Designing an antibody against a RelE/ParE family toxin

A phenylalanine sits on a short strand near the start of this bacterial type II toxin-antitoxin toxin, a member of the RelE/ParE family. Its backbone offers a pairing partner for an antibody loop, and helices alongside supply the rest of the site.

The target sequence: MDFEIEKKELIELYTTGKSKRLPPGIAYKFVDRIERIKASKTIDDLRNPPSMNFEKMQGHDNTFSIRLNQQYRLIFIVEFADKEMKTGKVYVKEIWDHGKKY

The starting antibody Fv: VH: QVQLVESGGGLVKPGGSLRLSCAASGFTITDYLLNWVRQAPGKGLEWVGRILSKELDYTTDHAAPVKGRFAISRDDSENTLYLQMNSLKTEDTAVYYCTTDIYRIRFTRDNDPNVWGQGTMVTVSS VL: DIQMTQSPSSLSASVGDRVTITCRAGQSIGITLNWYQQKPGKAPKLLIYAASYLYSGVPSRFSGSGSGTDFTLTISSLQREDFATYYCQQWYGTSSFGGGTKVEIK

The two are predicted to dock like this:
């Protein structure tokens, strides 16, 4: 799916693999999840593997999360292009840890 | 046709300076991260440095052997990448390539080029 | 700068052979690794990015695997056009290339 990364800190993480604020190991999990979004044809492709725990976020329109590890989740919005809400553009928003946003 | 073309190579004495240019055509460099890579005759590839996009304040990084001697800059309005080389050494003798990164801030399935120039030769010799 | 150890430095193979090339990073780099092909007198071409993702237009006989410190490029059935030098590149922070693997015709 098409995507865009909006936060400066996440752009740096994706393009250099490094972060000053996130622990070792999380950077490559983030890169892996972005590449999975890139390779996906529909949002349903993100349900695999189940360990990513793909979820729609309640109380937020078209907002979803996938797990990076047991502690961190990637938060993104989908601008759907179809009526079945399967395809569109992903807007990568933030990484969450128990309410702390990155 | 997407293309990168390096220029400004040549013969220079040790301790001298040289400025390389890399002109893009068929696409705009604005959203791209850009790299310089060199290859000494008969040797392998060596990363020289990288310049990030505007969203990352055009931050640069360099390989240890060239840090403090080389400086990378870009002019997005001229669609051009630059490499300023100072205090040149014989070990800097190489073909110099410019290239885009595959890793991008924005991804559109139909527009994902990884582009390399043909290179420009820099010879540092007495 | 992260040391990349690529092996072998050269190999001889025949058309149809399965070829395996390895890279080892001096520290964990996750999946921040690319593979390139270079033919004499030409600029390198990207084959694999993010350790295992096939670049557009690259034949499916090429595959990449690994994470952390150990990475592999595999050519499942070598073709005449695959005789070239292959490089891995890490890009975790700064960047560095492996020493290259020259694949020659037997």
């Amino acid at each position: 799916m098409d995507f865009e990364i909006e936060k400066k800190e996440l752009i740096e993480l994706y393009t250099t693999g490094k972060s000053k604020r996130l622990p070792p190991g999380i950077a490559y999990k983030f890169v892996d999840r972005i590449e999975r979004i890139k390779a996906s044809k529909t949002i349903d492709d993100l349900r695999n593997p189940p360990s990513m725990n793909f979820e729609k976020m309640q109380g937020h329109d078209n907002t979803f999360s996938i797990r990076l590890n047991q502690q961190y989740r990637l938060i993104f919005i989908v601008e759907f292009a179809d009526k079945e809400m399967k395809t569109g553009k992903v807007y990568v928003k933030e990484i969450w840890d128990h309410g702390k946003k990155y | 046709q997407v293309q990168l073309v390096e220029s400004g190579g040549g013969l220079v004495k040790p301790g001298g300076s040289l400025r390389l240019s890399c002109a893009a055509s068929g696409f705009t460099i604005t959203d791209y991260l850009l790299n310089w890579v060199r290859q000494a005759p008969g040797k392998g590839l060596e990363w020289v440095g990288r310049i990030l996009s505007k969203e990352l304040d055009y931050t640069t990084d360099h390989a240890a052997p060239v840090k403090g001697r080389f400086a990378i800059s870009r002019d997005d309005s001229e669609n051009t990448l630059y490499l300023q080389m100072n205090s040149l050494k014989t070990e800097d003798t190489a073909v110099y390539y410019c290239t885009t990164d595959i890793y991008r801030i924005r991804f559109t399935r139909d527009n994902d080029p990884n582009v390399w120039g043909q290179g420009t030769m820099v010879t540092v010799s007495s | 700068d992260i040391q990349m150890t690529q092996s072998p430095s050269s190999l001889s193979a025949s058309v149809g052979d399965r070829v395996t090339i390895t890279c080892r990073a001096g520290q964990s780099i996750g999946i921040t690794l690319n593979w390139y092909q270079q033919k004499p007198g030409k600029a390198p071409k990207l084959l694999i990015y993010a350790a295992s993702y096939l670049y557009s237009g690259v034949p499916s006989r090429f595959s990449g695997s690994g994470s952390g410190t150990d990475f592999t490029l595999t050519i499942s059935s070598l073709q005449r056009e695959d005789f070239a030098t292959y490089y891995c590149q890490q890009w975790y922070g700064t960047s560095s290339f492996g020493g290259g693997t020259k694949v020659e015709i037997k």

Numbering runs sequentially along each chain. Nothing here is assayed: all structures and binding effects come from computation.

Initially, the third heavy-chain loop pairs with target Phe3 and Ile5, while the second rests against the helix bearing target Ile11. The light chain reaches from target Thr15 to Lys38. Each candidate is compared with the working design, the best so far.

Grafting heavy-chain L56R and light-chain Y49F onto the starting design greatly loosens its predicted grip. No reliable pose emerges. Heavy-chain Leu56 had nestled against target Lys8, Ile11 and Glu12, and light-chain Tyr49 against target Glu35 and Lys38. Arginine may clash in charge with Lys8, but either substitution could be responsible.

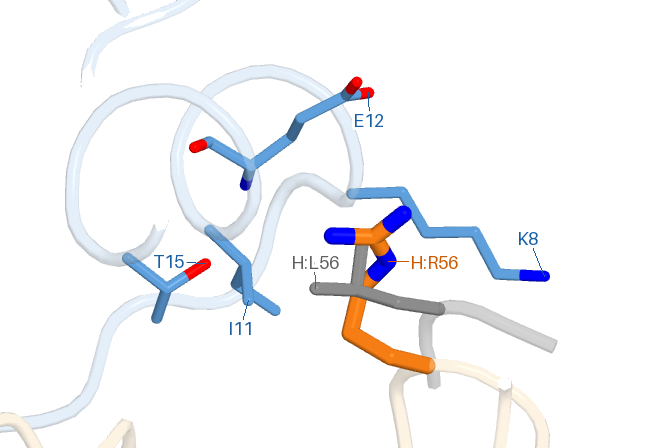
Heavy-chain L56R near target Lys8, Ile11 and Glu12, with the old side chain gray, the new one orange and target residues blue. Only one of the repeated predictions is pictured each time, with dashes for its possible hydrogen bonds; only those that persist from model to model count as bonds in the text.

The heavy-chain I105A/R106P form is predicted to grip less tightly. Alanine hardly reaches target Ile11, and proline forfeits the salt bridge to target Glu4. The pose shifts: heavy-chain Pro106 takes over the backbone bond to target Ile5, and the one to target Phe3 disappears, suggesting a loop slipping out of register.

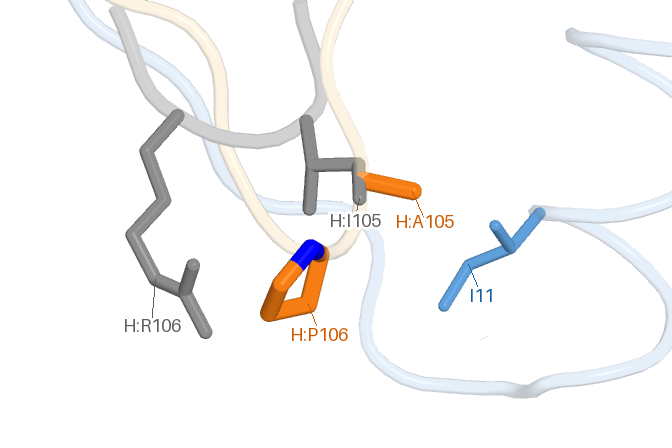
Heavy-chain I105A/R106P near target Ile11, with the old binder overlaid on the new pose.

Were the binder to take on heavy-chain L56W/I105Y/F107Y, the expected result would be a large loss of binding. The model cannot place it convincingly. Heavy-chain Leu56 and Ile105 both touched target Ile11, so two larger rings may crowd that spot, though no substitution is tested alone.

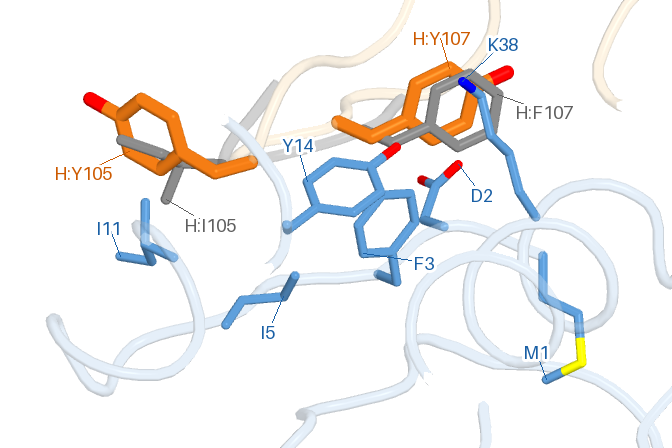
Heavy-chain I105Y/F107Y with target Phe3, Ile5, Ile11 and Lys38.

The model says light-chain G30F/W91K severely weakens the interface, leaving no dependable pose. Light-chain Gly30 only grazed target Tyr28, but Trp91 covered target Thr15, Thr16 and Val31. A charged lysine may replace that broad ring poorly, or phenylalanine may not fit where glycine did.

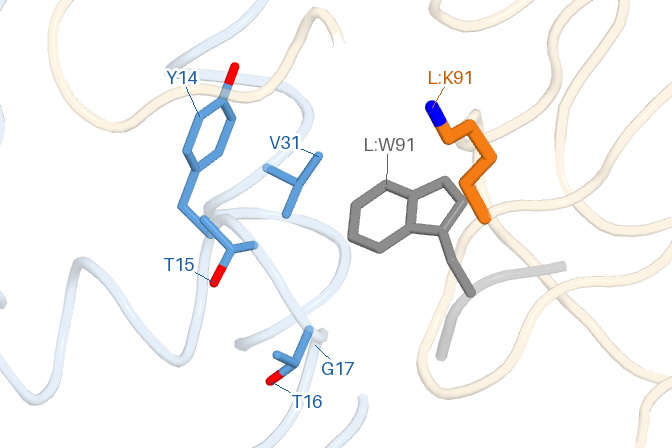
Light-chain W91K with target Thr15, Thr16 and Val31.

Grafting on heavy-chain I105F/F107M leaves the predicted grip about the same. Phenylalanine still meets target Ile11, and methionine keeps target Phe3 and Lys38 while losing Met1. Both backbone bonds survive, so the pairing apparently tolerates some variety in greasy side chains. The working design stays.

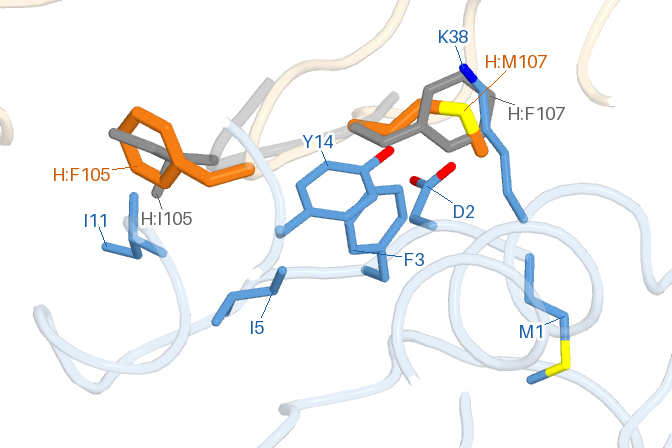
Heavy-chain I105F/F107M with target Met1, Phe3, Ile11 and Lys38.

With heavy-chain R104K and light-chain A50N, the binder is predicted to grip about as tightly. Lysine, like arginine, only brushes target Phe3 and Tyr14, while asparagine largely gives up alanine's contact with target Glu35. Neither substitution is kept.

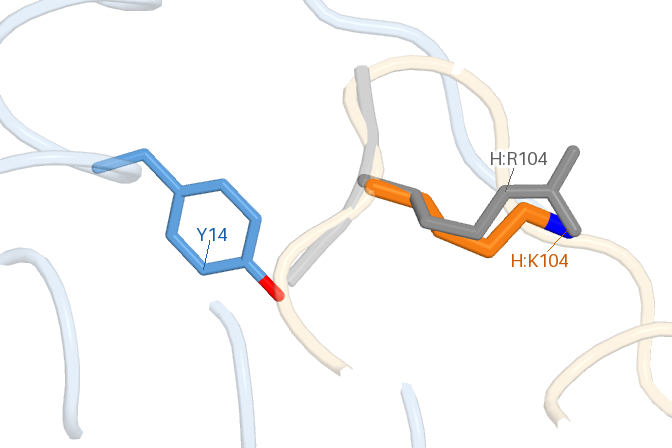
Heavy-chain R104K beside target Tyr14.

Taking on heavy-chain L33T/L56W would bring a steep predicted loss of binding, with no trustworthy pose. Heavy-chain Leu33 had rested on target Thr15, which a shorter threonine might miss. Tryptophan at heavy-chain 56 again accompanies a collapse, hinting that the helix leaves little room there.

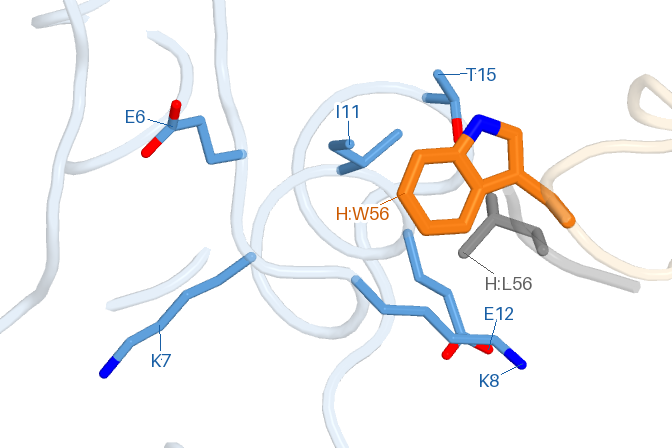
Heavy-chain L56W with target Lys8, Ile11 and Glu12.

In the model, heavy-chain R104G/F107I badly weakens the interface, and the placement becomes uncertain. Heavy-chain Arg104 made little contact, but glycine could make the loop floppy. Branched isoleucine may also struggle to follow phenylalanine across target Met1, Phe3 and Lys38.

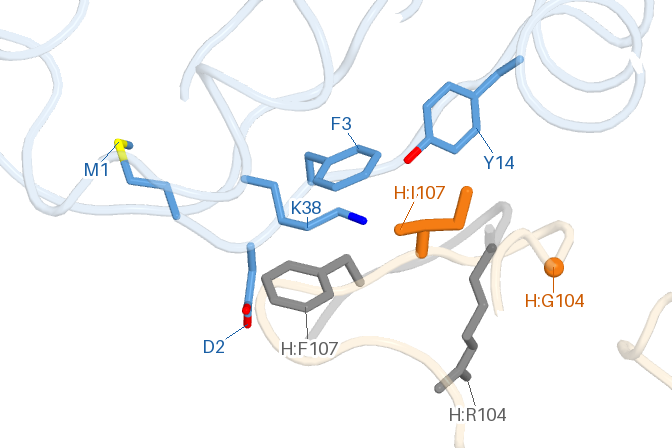
Heavy-chain R104G/F107I with target Met1, Phe3, Tyr14 and Lys38.

Adding light-chain Y49S/Y53W leaves the computed grip essentially unchanged. Serine trades packing on target Glu35 and Lys38 for a hydrogen bond to Glu35. Tryptophan extends beyond target Glu35 to Asp32, Arg36 and Ala39, hydrogen bonding to Asp32. Gains may offset losses, and the pair is not adopted.

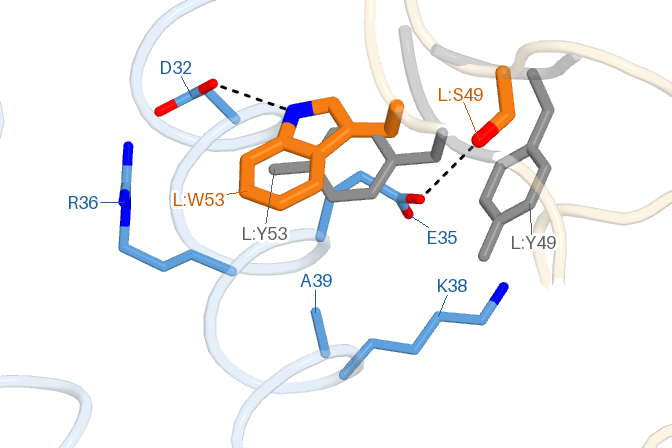
Light-chain Y49S/Y53W with target Asp32, Glu35, Arg36, Lys38 and Ala39.

The light-chain I31V/Y49W/Y53P form grips far less tightly in the prediction. Light-chain Val31 makes a backbone hydrogen bond to target Asp32 but loses isoleucine's packing, while Trp49 and Pro53 leave target Glu35 for Ala39. The salt bridge from heavy-chain Asp112 to target Lys38 also breaks, so the disturbance seems to cross between chains.

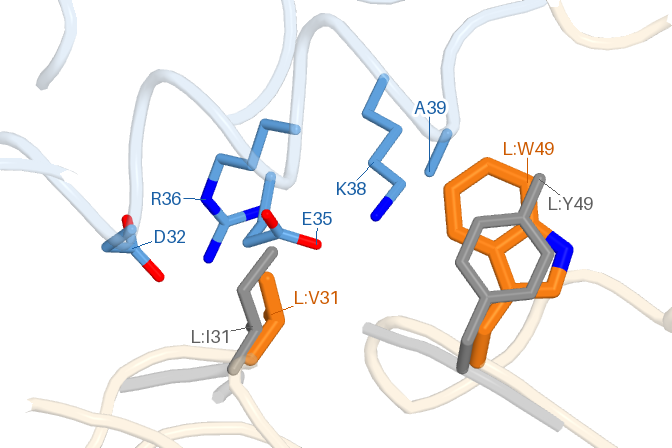
Light-chain I31V/Y49W with target Asp32, Glu35, Lys38 and Ala39, the old binder overlaid on the new pose.

Were heavy-chain R50Q and light-chain Y53R introduced, binding would be expected to fall. Heavy-chain 50 only skims target Thr16 either way. The new arginine finds no salt bridge to target Glu35, where tyrosine had packed, and hardly touches Ala39. A ring may suit this helix better than an opposite charge.

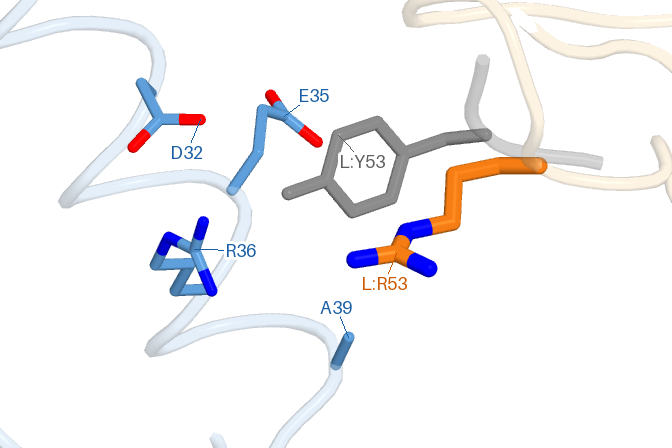
Light-chain Y53R with target Asp32, Glu35, Arg36 and Ala39.

The model says heavy-chain L52N with light-chain Y92L strengthens the interface. Asparagine mostly withdraws from target Thr16. Where tyrosine lay on target Gly17 and Lys18, leucine reaches Thr15, Thr16, Gly17, Tyr28 and Val31. Tucking a greasy side chain between the helices plausibly explains the gain, though the substitutions are not separated. Both enter the working design.

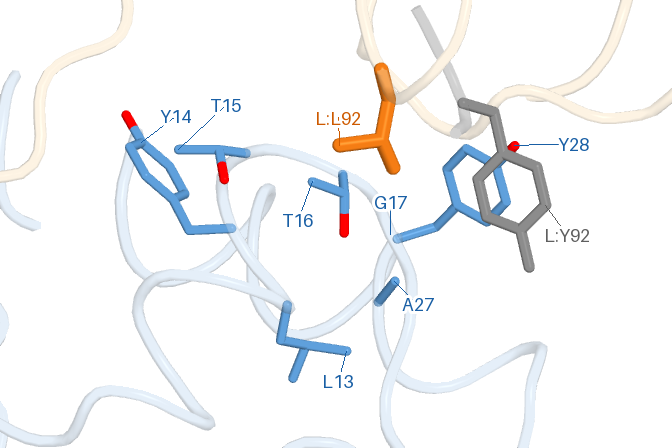
Light-chain Y92L with target Thr15, Thr16, Gly17 and Tyr28.

Grafting heavy-chain F107Y/R109P and light-chain Y55H onto this working design loosens its predicted grip. Tyrosine keeps phenylalanine's contacts, and proline swaps a backbone hydrogen bond to target Asp2 for packing on Met1 and Asp2. Light-chain 55 has no lasting target contact, and light-chain Leu92 loses target Thr15. No clear culprit stands out.

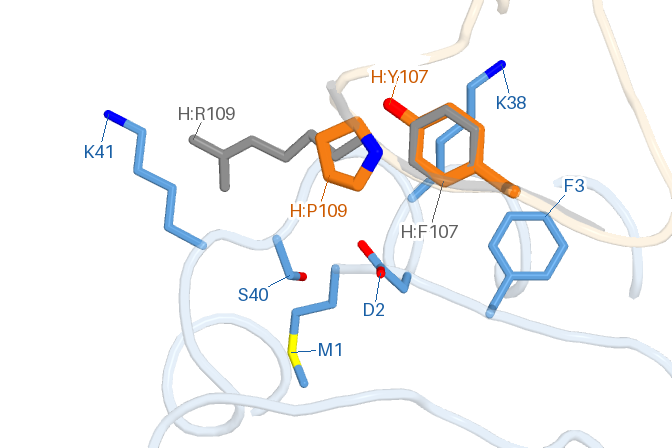
Heavy-chain F107Y/R109P with target Met1, Asp2, Phe3 and Lys38.

The form carrying heavy-chain F107W and light-chain L92R is predicted to hold less tightly. Tryptophan preserves the old contacts and adds target Asp2. Arginine, however, abandons leucine's niche by target Tyr28 and Val31, only grazing Thr16 and Pro24. That lost hydrophobic packing is the likelier cause.

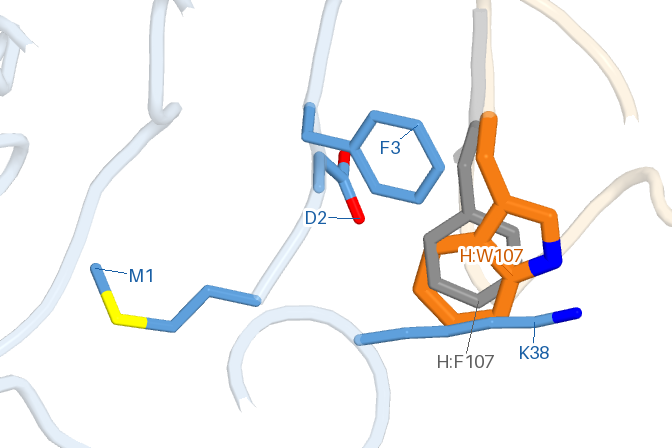
Heavy-chain F107W with target Met1, Asp2, Phe3 and Lys38.

Were the binder to take on heavy-chain F107Y/R109P/P113F, predicted binding would improve. Tyrosine adds target Asp2 to phenylalanine's contacts, while proline loses the hydrogen bond to Asp2. Heavy-chain 113 never steadily touches the target. Since F107Y/R109P fared worse in other company, P113F may help by reshaping the loop, but contacts cannot settle this. All three are carried forward.

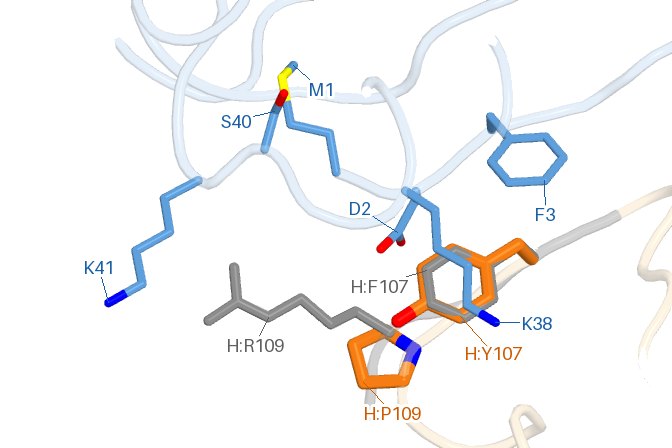
Heavy-chain F107Y/R109P beside target Met1, Asp2, Phe3 and Lys38.

According to the model, heavy-chain Y107M with light-chain G30Y sharply weakens the interface. Methionine keeps the backbone bond to target Phe3 but releases Met1 and Asp2, and heavy-chain Thr108 loses Asp2 too. The new tyrosine packs on target Tyr28. Methionine was tolerated earlier, so suspicion also falls on replacing light-chain Gly30, whose flexibility may matter.

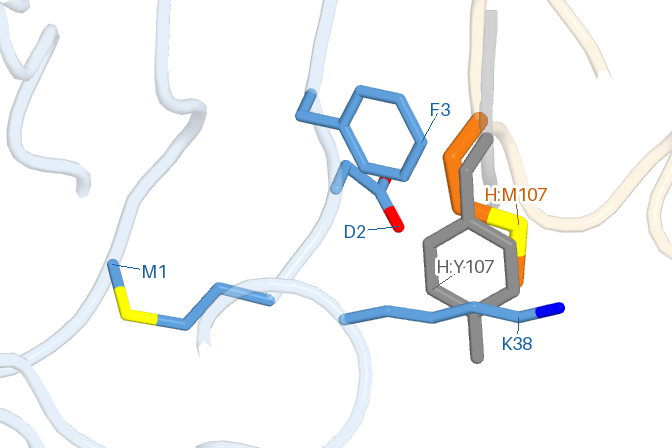
Heavy-chain Y107M with target Met1, Asp2, Phe3 and Lys38.

Grafting on heavy-chain S53G and light-chain Y55H improves the predicted grip. Neither position holds a steady target contact, before or after, so the effect is presumably indirect. Light-chain Leu92 gains target Ala27 and light-chain Gly93 forms a backbone bond with target Thr15, while heavy-chain Arg106 loses its salt bridge to target Glu4. Both substitutions are kept.

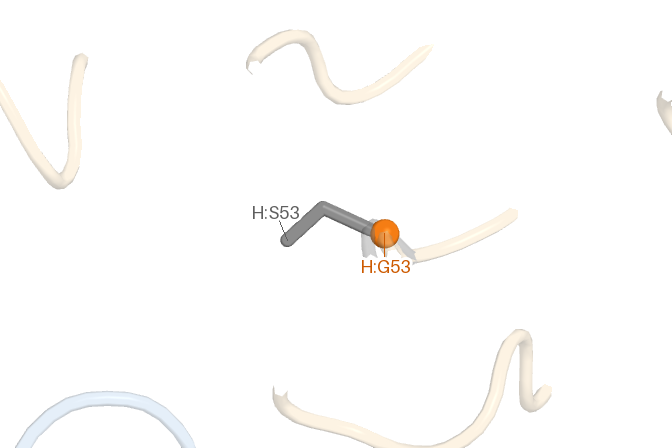
Heavy-chain S53G, with no target residue close enough to draw.

The heavy-chain L56P/R106V/Y107R form is predicted to grip far less tightly. Proline loses target Lys8 and Glu12, valine moves from target Glu4 to Ile11, and arginine leaves target Phe3 for a salt bridge with Glu4. Both backbone bonds to the strand vanish, as do the salt bridges to target Lys8 and Lys38. The new charge pair seems poor compensation.

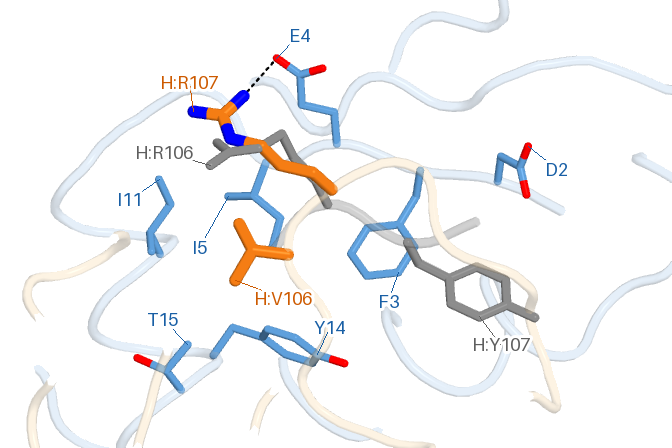
Heavy-chain R106V/Y107R with target Phe3, Glu4, Ile5 and Ile11.

The best design overall carries heavy-chain L52N/S53G/F107Y/R109P/P113F and light-chain Y55H/Y92L. Its predicted binding is far better than the starting design's, and its interface is modelled with confidence.

The final sequence: VH: QVQLVESGGGLVKPGGSLRLSCAASGFTITDYLLNWVRQAPGKGLEWVGRINGKELDYTTDHAAPVKGRFAISRDDSENTLYLQMNSLKTEDTAVYYCTTDIYRIRYTPDNDFNVWGQGTMVTVSS VL: DIQMTQSPSSLSASVGDRVTITCRAGQSIGITLNWYQQKPGKAPKLLIYAASYLHSGVPSRFSGSGSGTDFTLTISSLQREDFATYYCQQWLGTSSFGGGTKVEIK

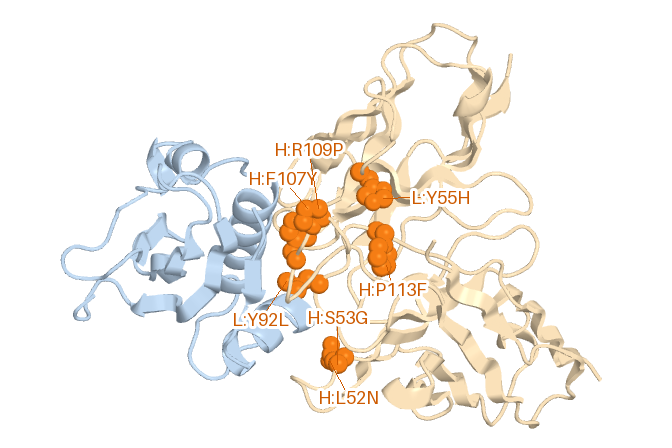
The final complex, with the target pale blue, the binder pale orange and side chains that differ from the start as orange spheres.

The predictions favor a loop that pairs backbone to backbone with target Phe3 and Ile5, using a sizable hydrophobic residue at heavy-chain 105 and preferably an aromatic at 107. They favor leucine at heavy-chain 56 against target Ile11, and aspartates at heavy-chain 57 and 112 opposite target Lys8 and Lys38. On the light chain, they favor leucine at 92 and tryptophan at 91 near target Val31, with a ring at 53 over target Glu35.

They disfavor disturbing the strand pairing, putting positive charges in those packing positions, and enlarging heavy-chain Leu56 or light-chain Gly30. Because substitutions always come in groups, these preferences remain inferences, and positions away from the target deserve attention too.